Student: The surface in question is a patch of strand, helix and loop, largely hydrophobic and mostly near the N-terminus of a glycerophosphodiester phosphodiesterase from Sporomusaceae. An 82-residue minibinder covers it.

Target sequence: MFLNRIIISSFYHPSLCKIKELDNRFKTGVLFDSRPVDVLSLIKQTNADYLHPHWHYLDSEWIKSACEAGIGVNSYTINTPEEFAFANKLSLNGIFSDYPDRWLKG

Starting binder: NNIRRARWTLPLPGEDPDLDVTLEIEIVVDGDIITATASLTVGDETVTETVIFPKDAPMAVIRLRDGLERPWVIIFPPDDDN

Co-folded model of the target and the binder:
């Protein structure tokens, strides 16, 4: 009932695996600040629902690949006007920000 | 509308095998208002944060830090996917 209201995200990826083991209805996100060779393998290894990369490692081609695989990408931490401009050029699912009211106008 | 609650207690692995790690999440819905509380316990230390938001808010986020300064992020996206 409320599980679709929660996404649990962690840099400690074994916890994401444990959460899915306890109840696979939990939505989880993989926090990372690196560029793995195959970013979708992070999803496969954890059964996570989202990729939560640092914005520095984003590019439009792998975001497009994640979207085509049905994987949402939420990036952190988008705070400055330059960072918002960069993020708005990408097909992100969402962003993490200390100033979320600055995000994409609908 | 009735007040509705859900609570979860999630025992998790940690970096230090001698310290238990527990994440607790509670959501309380009272009409159009959601109160979300998350607690992270590492050993004997607990950090708790609460956020209150309308149920149609675009997103609400709780950031918890364990004693090793690694953030846990708990995100409450909108209920509707429209």
């Amino acid at each position: 009932m409320f599980l679709n209201r929660i996404i649990i995200s962690s840099f400690y990826h074994p916890s994401l695996c444990k959460i899915k083991e306890l109840d696979n209805r939990f939505k989880t996100g993989v926090l990372f600040d690196s560029r793995p060779v195959d970013v979708l393998s992070l999803i496969k290894q954890t059964n996570a629902d989202y990729l939560h990369p640092h914005w520095h490692y984003l590019d439009s081609e792998w975001i497009k690949s994640a979207c085509e695989a049905g994987i949402g990408v939420n990036s952190y931490t988008i705070n400055t006007p330059e960072e918002f401009a960069f993020a708005n050029k990408l097909s992100l699912n969402g962003i993490f920000s200390d100033y979320p009211d600055r995000w994409l106008k609908g | 509308n009735n007040i509705r609650r859900a609570r979860w207690t999630l025992p998790l692995p940690g970096e230090d095998p001698d310290l238990d790690v527990t994440l607790e999440i509670e959501i309380v819905v009272d009409g159009d208002i959601i109160t979300a509380t998350a607690s992270l316990t590492v050993g004997d230390e607990t950090v708790t944060e609460t956020v209150i938001f309308p149920k149609d808010a675009p997103m609400a986020v709780i950031r918890l830090r364990d004693g090793l300064e690694r953030p846990w992020v708990i995100i409450f996206p909108p209920d509707d996917d429209n």

How do we judge mutations to the binder?

Tutor: Each round is compared with the baseline, the best design so far. All structures and binding effects here are computed, not measured.

Student: Round 1 is L10->A + G14->P. Binder L10 rests on target L22 and F26, and G14's backbone hydrogen-bonds to target Y12.

Tutor: Predicted affinity decreases. The binder moves, A10 only grazes target L22, and P14 lacks the hydrogen bond. Alanine is probably too short for that hydrophobic patch, though proline could also contribute.

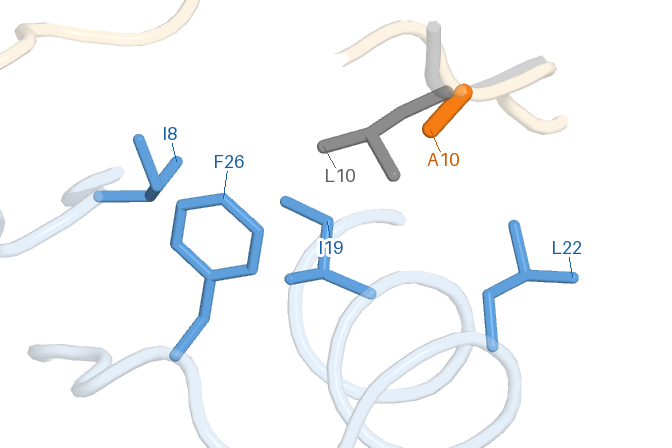
L10->A near target I19, L22 and F26, with the old side chain gray, the new one orange and target residues blue. Throughout, dashed lines are the polar contacts of just the one model drawn; a bond that most other predictions lack is treated as absent in the text.

Student: Round 2 tries R4->E + L12->V. Binder R4 lies against target M1 and F2, and loop residue L12 against target K18 and I19.

Tutor: The pair brings a predicted loss. In an altered pose, E4 keeps both neighbors and hydrogen-bonds to target F2's backbone, but V12 loses touch with the target. Valine may be too short to reach the helix.

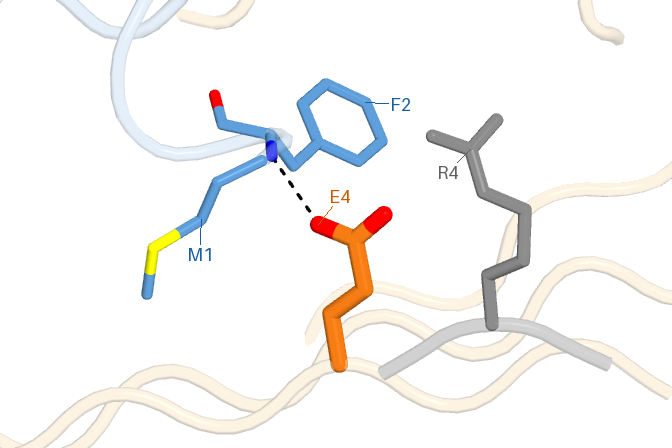
R4->E beside target M1 and F2.

Student: What about I75->V + F76->I in round 3? Binder I75 pairs backbones with target I7 and touches I7 and F96, while F76 leans on target I6.

Tutor: That is expected to reduce affinity. V75 preserves its contacts, but I76 hardly reaches target R5 and I6. Both side chains shrink, so thinner packing is plausible.

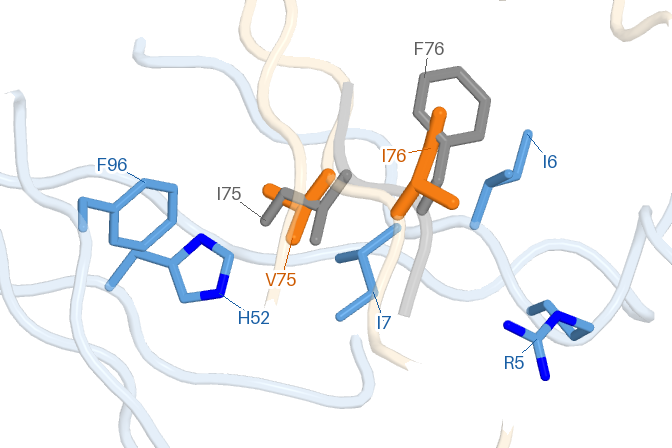
I75->V + F76->I among target R5, I6, I7 and F96.

Student: Round 4 is P13->V + I52->T. Binder P13 meets target Y12, P14, S15 and K18; I52 has no lasting target contact.

Tutor: Predicted affinity is about the same, so the starting design remains the baseline. V13 lets go of target K18 but keeps the rest, including a backbone hydrogen bond to S15, and T52 stays off the target. Proline seems dispensable here.

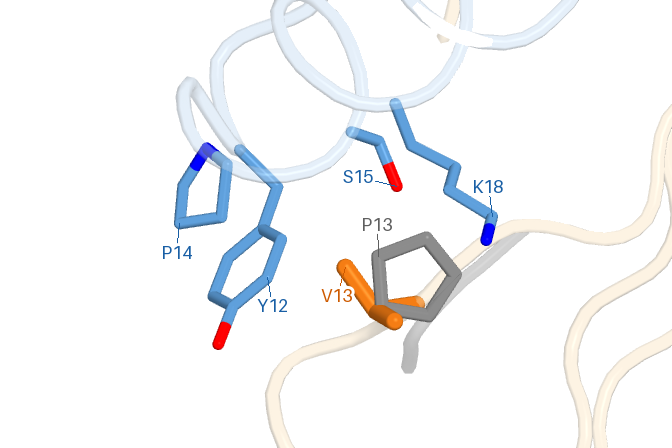
P13->V with target Y12, P14, S15 and K18.

Student: Round 5 tests A6->D + L68->V. Binder A6, in the first strand, touches target F2, and loop residue L68 makes no regular contact.

Tutor: There is a predicted gain, and both mutations enter the baseline. D6 still touches target F2, V68 reaches target Y12, and binder E69 gains hydrogen bonds to target S10 and S15. The binder's last strand slides, so W72 and I74 now pair with target S9 and I7. That new alignment may explain the gain, but neither mutation can be credited alone.

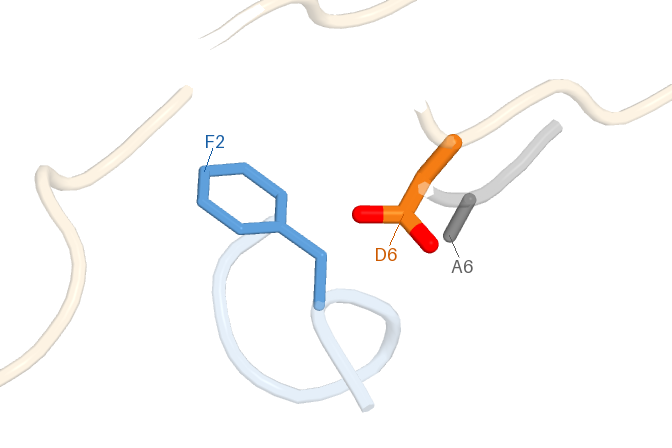
A6->D next to target F2.

Student: Round 6 has L12->W alone. Binder L12 now sits against target S15 and I19.

Tutor: Predicted affinity decreases sharply. W12 adds target I8 and S10 to its neighbors, but binder L10 loses target L22 and binder I25 loses target I8. The bulky ring probably disrupts the surrounding packing. With the valine result, this suggests leucine is about the size that fits.

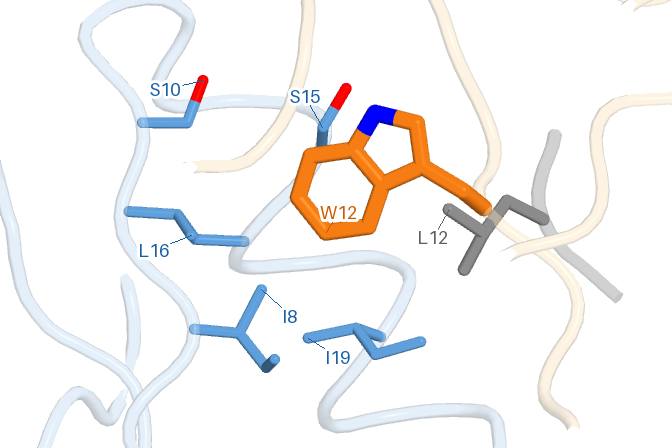
L12->W among target I8, S10, S15 and I19.

Student: In round 7, D6->S + F76->L? Binder D6 touches target F2, while F76 pairs backbones with target R5 and lies along R5 and I7.

Tutor: Predicted affinity holds roughly steady, and the baseline stays. S6 loses target F2; L76 loses I7 but keeps the backbone pairing, which may matter more than the ring in this alignment.

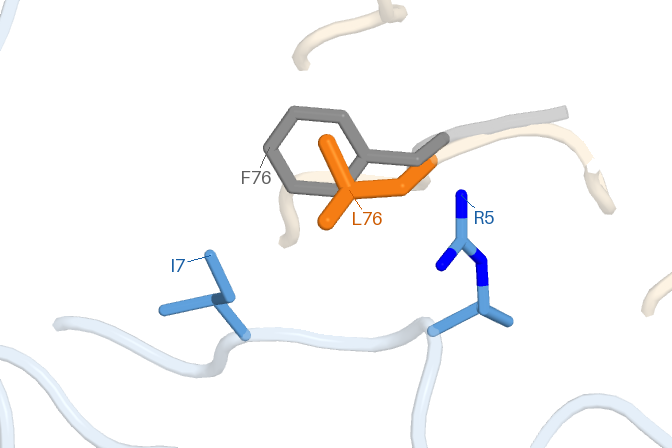
F76->L beside target R5 and I7.

Student: Round 8 is G14->D + P77->R. Binder G14 only brushes target Y12, and P77's backbone hydrogen-bonds to target R5.

Tutor: These are expected to reduce affinity. D14 hydrogen-bonds to target Y12 and R77 to target Y50, but the binder repositions, pulling its D6 and W8 off target F2. The new polar contacts may not repay that lost packing.

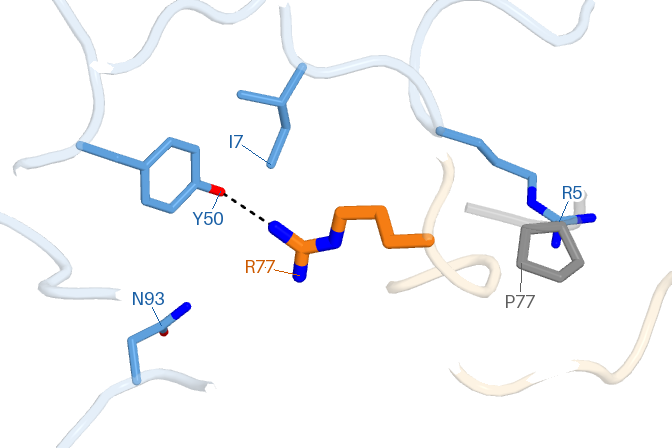
P77->R near target R5, I7 and Y50.

Student: Round 9 makes L10->Q, at the binder leucine that covers target L22 and F26.

Tutor: The predicted loss is large. The complex cannot be modelled reliably, so there are no new contacts to describe. A polar amide likely suits this greasy patch poorly; together with alanine, it points to a need for hydrophobic bulk.

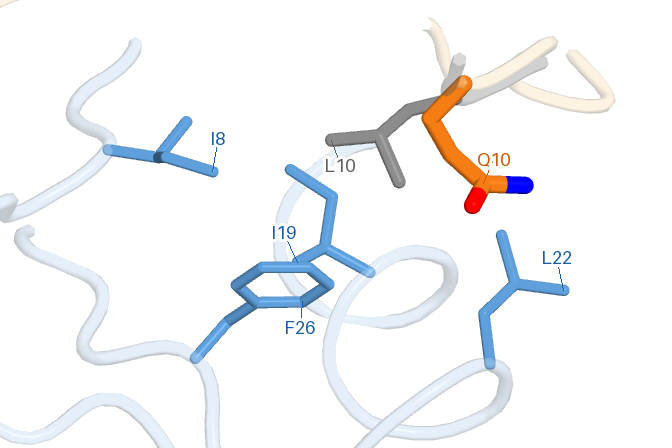
L10->Q with target I8, I19, L22 and F26.

Student: Round 10 pairs D6->I + V61->I. Binder D6 contacts target F2, and V61 contacts target F96.

Tutor: Predicted affinity decreases. Each isoleucine keeps its phenylalanine partner, yet binder E69 loses its contacts with target S10, Y12 and S15. Extra bulk might nudge the binder, but the local contacts offer no clear explanation.

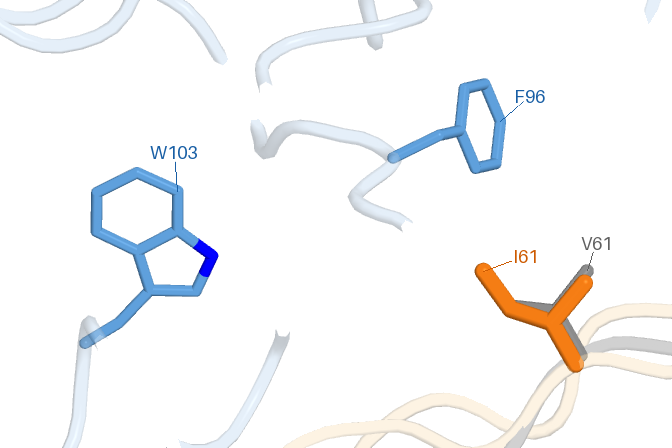
V61->I near target F96 and W103.

Student: Round 11 is E69->Q + I75->N. Binder E69 hydrogen-bonds to target S10, F11 and S15 and touches Y12; I75 now covers target F2 and I6.

Tutor: The result is a predicted loss. The binder settles differently, neither new residue holds on to the target, and binder W8 leaves target F2 and I6. Asparagine is a poor chemical match for those hydrophobic residues, although the two effects cannot be separated.

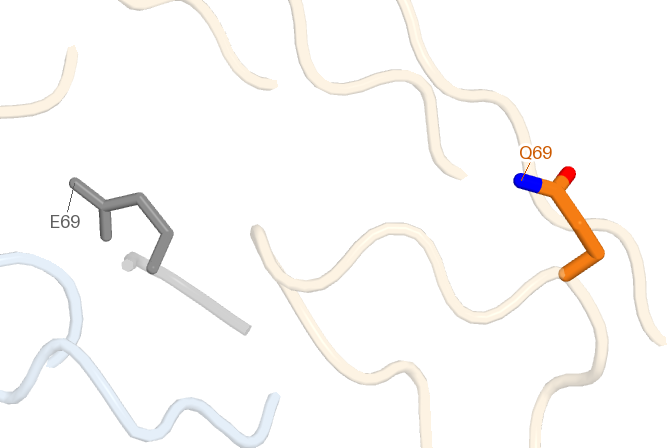
E69->Q, with no target residue near enough to draw.

Student: And I74->L + P77->V in round 12? Binder I74 pairs with target I7 and nestles against I7 and F96. P77 has its backbone bond to target R5.

Tutor: Affinity is expected to fall. V77 keeps its bond, but L74 loses the pairing and target F96, and scarcely meets I7. Isoleucine's beta-branching favors strands, which may be what leucine lacks here.

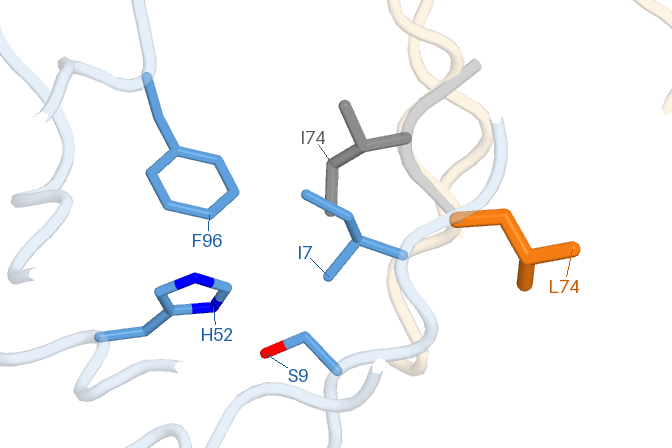
I74->L among target I7, S9, H52 and F96.

Student: Round 13 is R70->I. Binder R70, in the last strand, lies against target F11.

Tutor: That is expected to reduce affinity greatly. I70 makes only glancing contact with target F11, binder W72 loses F11 too, and binder E69 loses bonds to target S10 and S15. Arginine's long, flexible chain can probably drape over the ring in a way isoleucine cannot.

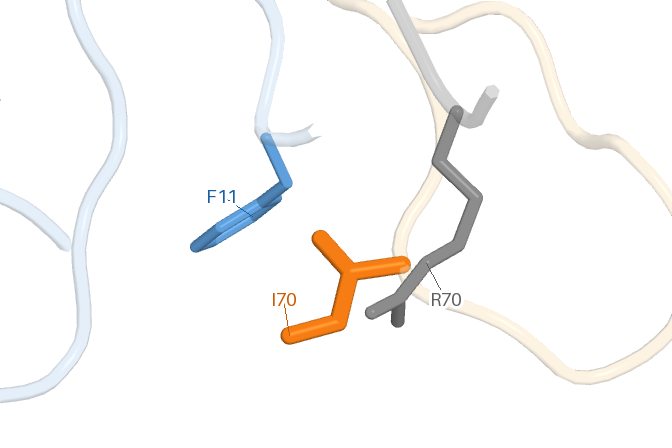
R70->I beside target F11.

Student: Round 14 combines E15->D + I27->H. Binder E15, in a loop, touches target Y12; I27, in the second strand, touches target F2.

Tutor: A large predicted loss follows. D15 is almost clear of target Y12, H27 leaves target F2, and binder L10 and I25 lose target L22 and I8. A more polar ring may unsettle the binder's hydrophobic face, but this pair alone cannot show that.

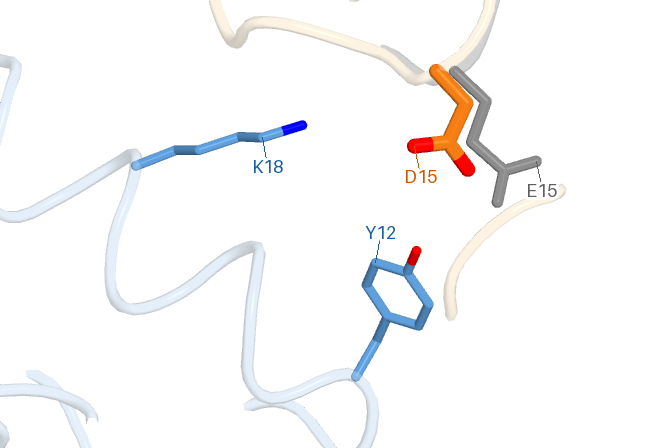
E15->D near target Y12 and K18.

Student: Round 15 is E15->D + P71->T. Binder E15 again starts against target Y12, and P71 skims target S9 and S10.

Tutor: Predicted affinity increases, and both join the baseline. D15 and T71 touch the target only lightly, but binder R70 gains backbone hydrogen bonds to target S10 and F11 as E69 gives up its backbone bond to S10. Replacing proline may let the strand pair more regularly. The result also suggests that I27->H drives the loss in round 14.

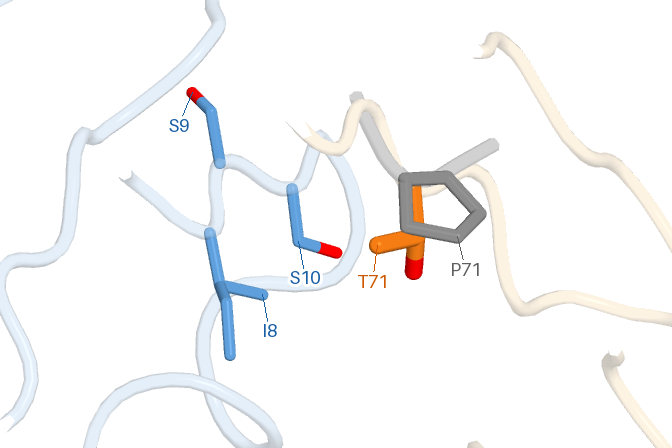
P71->T alongside target I8, S9 and S10.

Student: Round 16 has D66->N, at a binder strand position with no persistent target contact.

Tutor: It is expected to enhance affinity, and N66 is carried forward. It makes no lasting contact either, so the contacts don't explain the gain. Removing a negative charge might help indirectly.

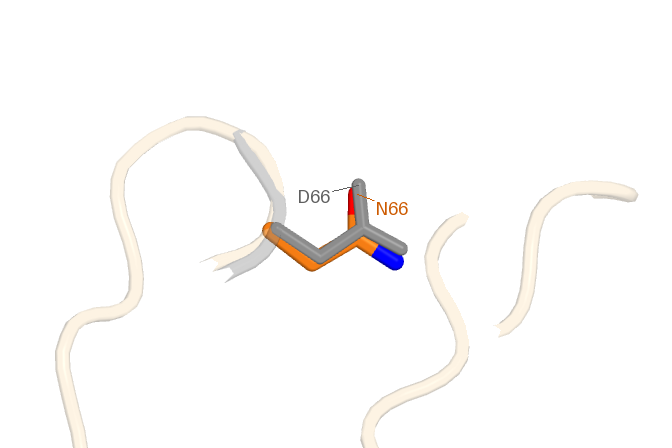
D66->N, with no target residue close enough to show.

Student: Round 17 tries V73->L. Binder V73 now just grazes target I7.

Tutor: Predicted affinity decreases. L73 reaches target I8, but binder I75 loses target I6 and binder D6 loses target F2. The longer side chain may wedge its neighbors away from the target.

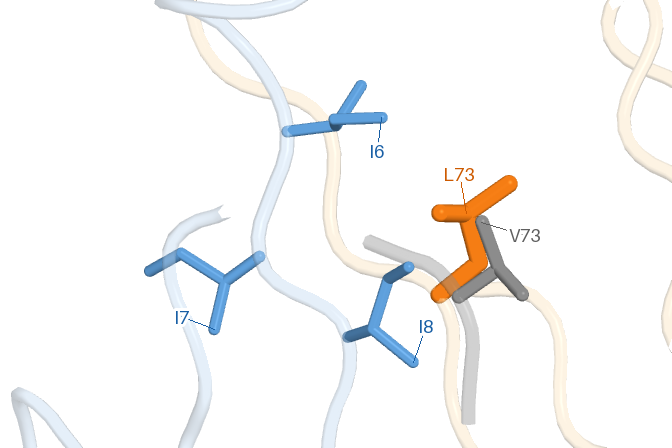
V73->L near target I6, I7 and I8.

Student: Round 18 is V29->S + F76->Q. Binder V29 touches target F2, and F76 runs along target R5 and I7.

Tutor: Little changes in predicted affinity, so the baseline stands. S29 still touches target F2, and Q76 keeps its pairing with target R5 and contact with I7. Both positions seem to accept polar residues. The salt bridge from binder R63 to target D98 disappears without an evident net cost.

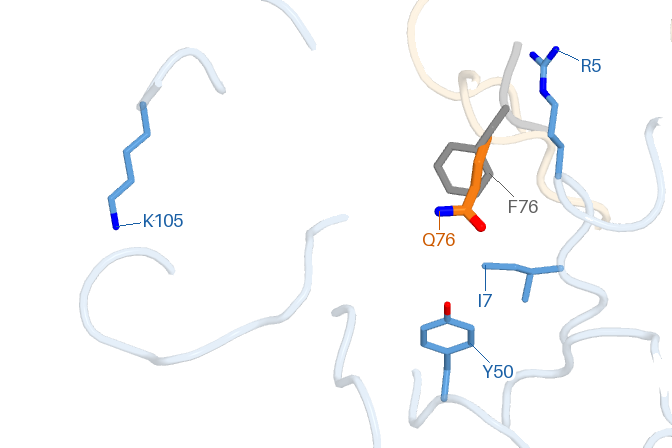
F76->Q with target R5, I7 and Y50.

Student: Round 19 tests D6->E + E69->M. Binder D6 touches target F2, and E69 hydrogen-bonds to target S10 and S15.

Tutor: Predicted affinity is essentially level, and neither is kept. E6 adds target M1 and a hydrogen bond to F2's backbone. M69 trades its hydrogen bonds for contact with target Y12, which binder D15 also engages. Those gains may offset the loss, so glutamate at 69 looks replaceable.

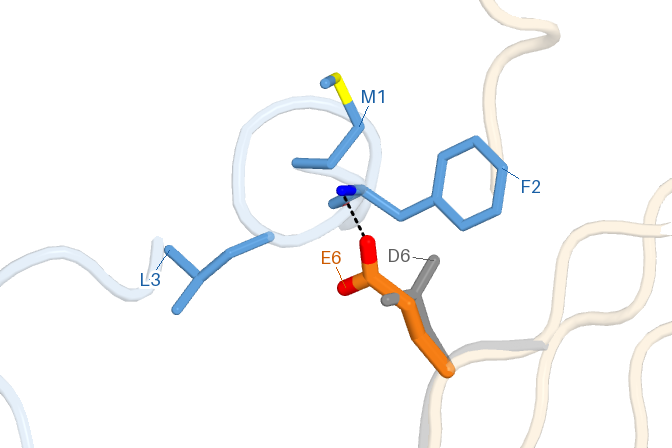
D6->E beside target M1, F2 and L3.

Student: Which design comes out best overall?

Tutor: The baseline from round 16, carrying A6->D + E15->D + D66->N + L68->V + P71->T. It shows a large predicted gain over the start, with a confidently modelled interface.

Its sequence is: NNIRRDRWTLPLPGDDPDLDVTLEIEIVVDGDIITATASLTVGDETVTETVIFPKDAPMAVIRLRNGVERTWVIIFPPDDDN

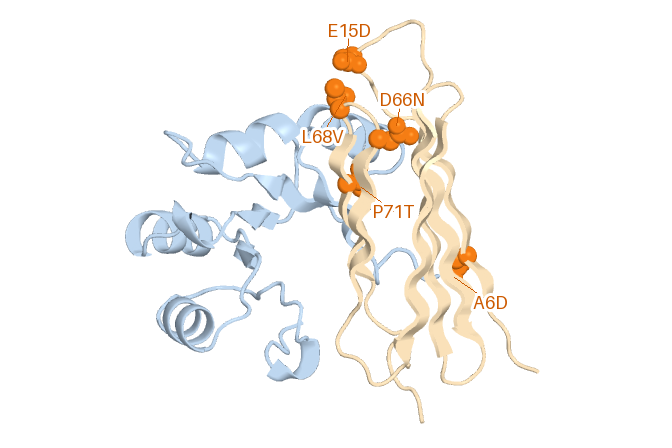
The whole final complex, target pale blue and binder pale orange, with side chains that differ from the start as orange spheres.

Student: So what does this target want from a binder?

Tutor: The predictions favor a strand that pairs with the target's backbone, using binder R70, W72, I74 and F76 against target F11, S9, I7 and R5. They favor a long side chain at binder 70, beta-branched residues at 73 and 74, and probably threonine over proline at 71.

They also favor well-fitted hydrophobic cover: binder L10 on target L22 and F26, L12 on target I19, and W8, I27 and I75 around target F2 and I6. Asparagine at binder 66 is preferred for unclear reasons, while 13, 29, 69 and 76 appear more forgiving.

They disfavor small or polar residues at binder 10, tryptophan at 12, isoleucine at 70, leucine at 73 and, judging from paired mutations, polar residues at 27 and 75. An added contact is not expected to help when it costs the packing around it.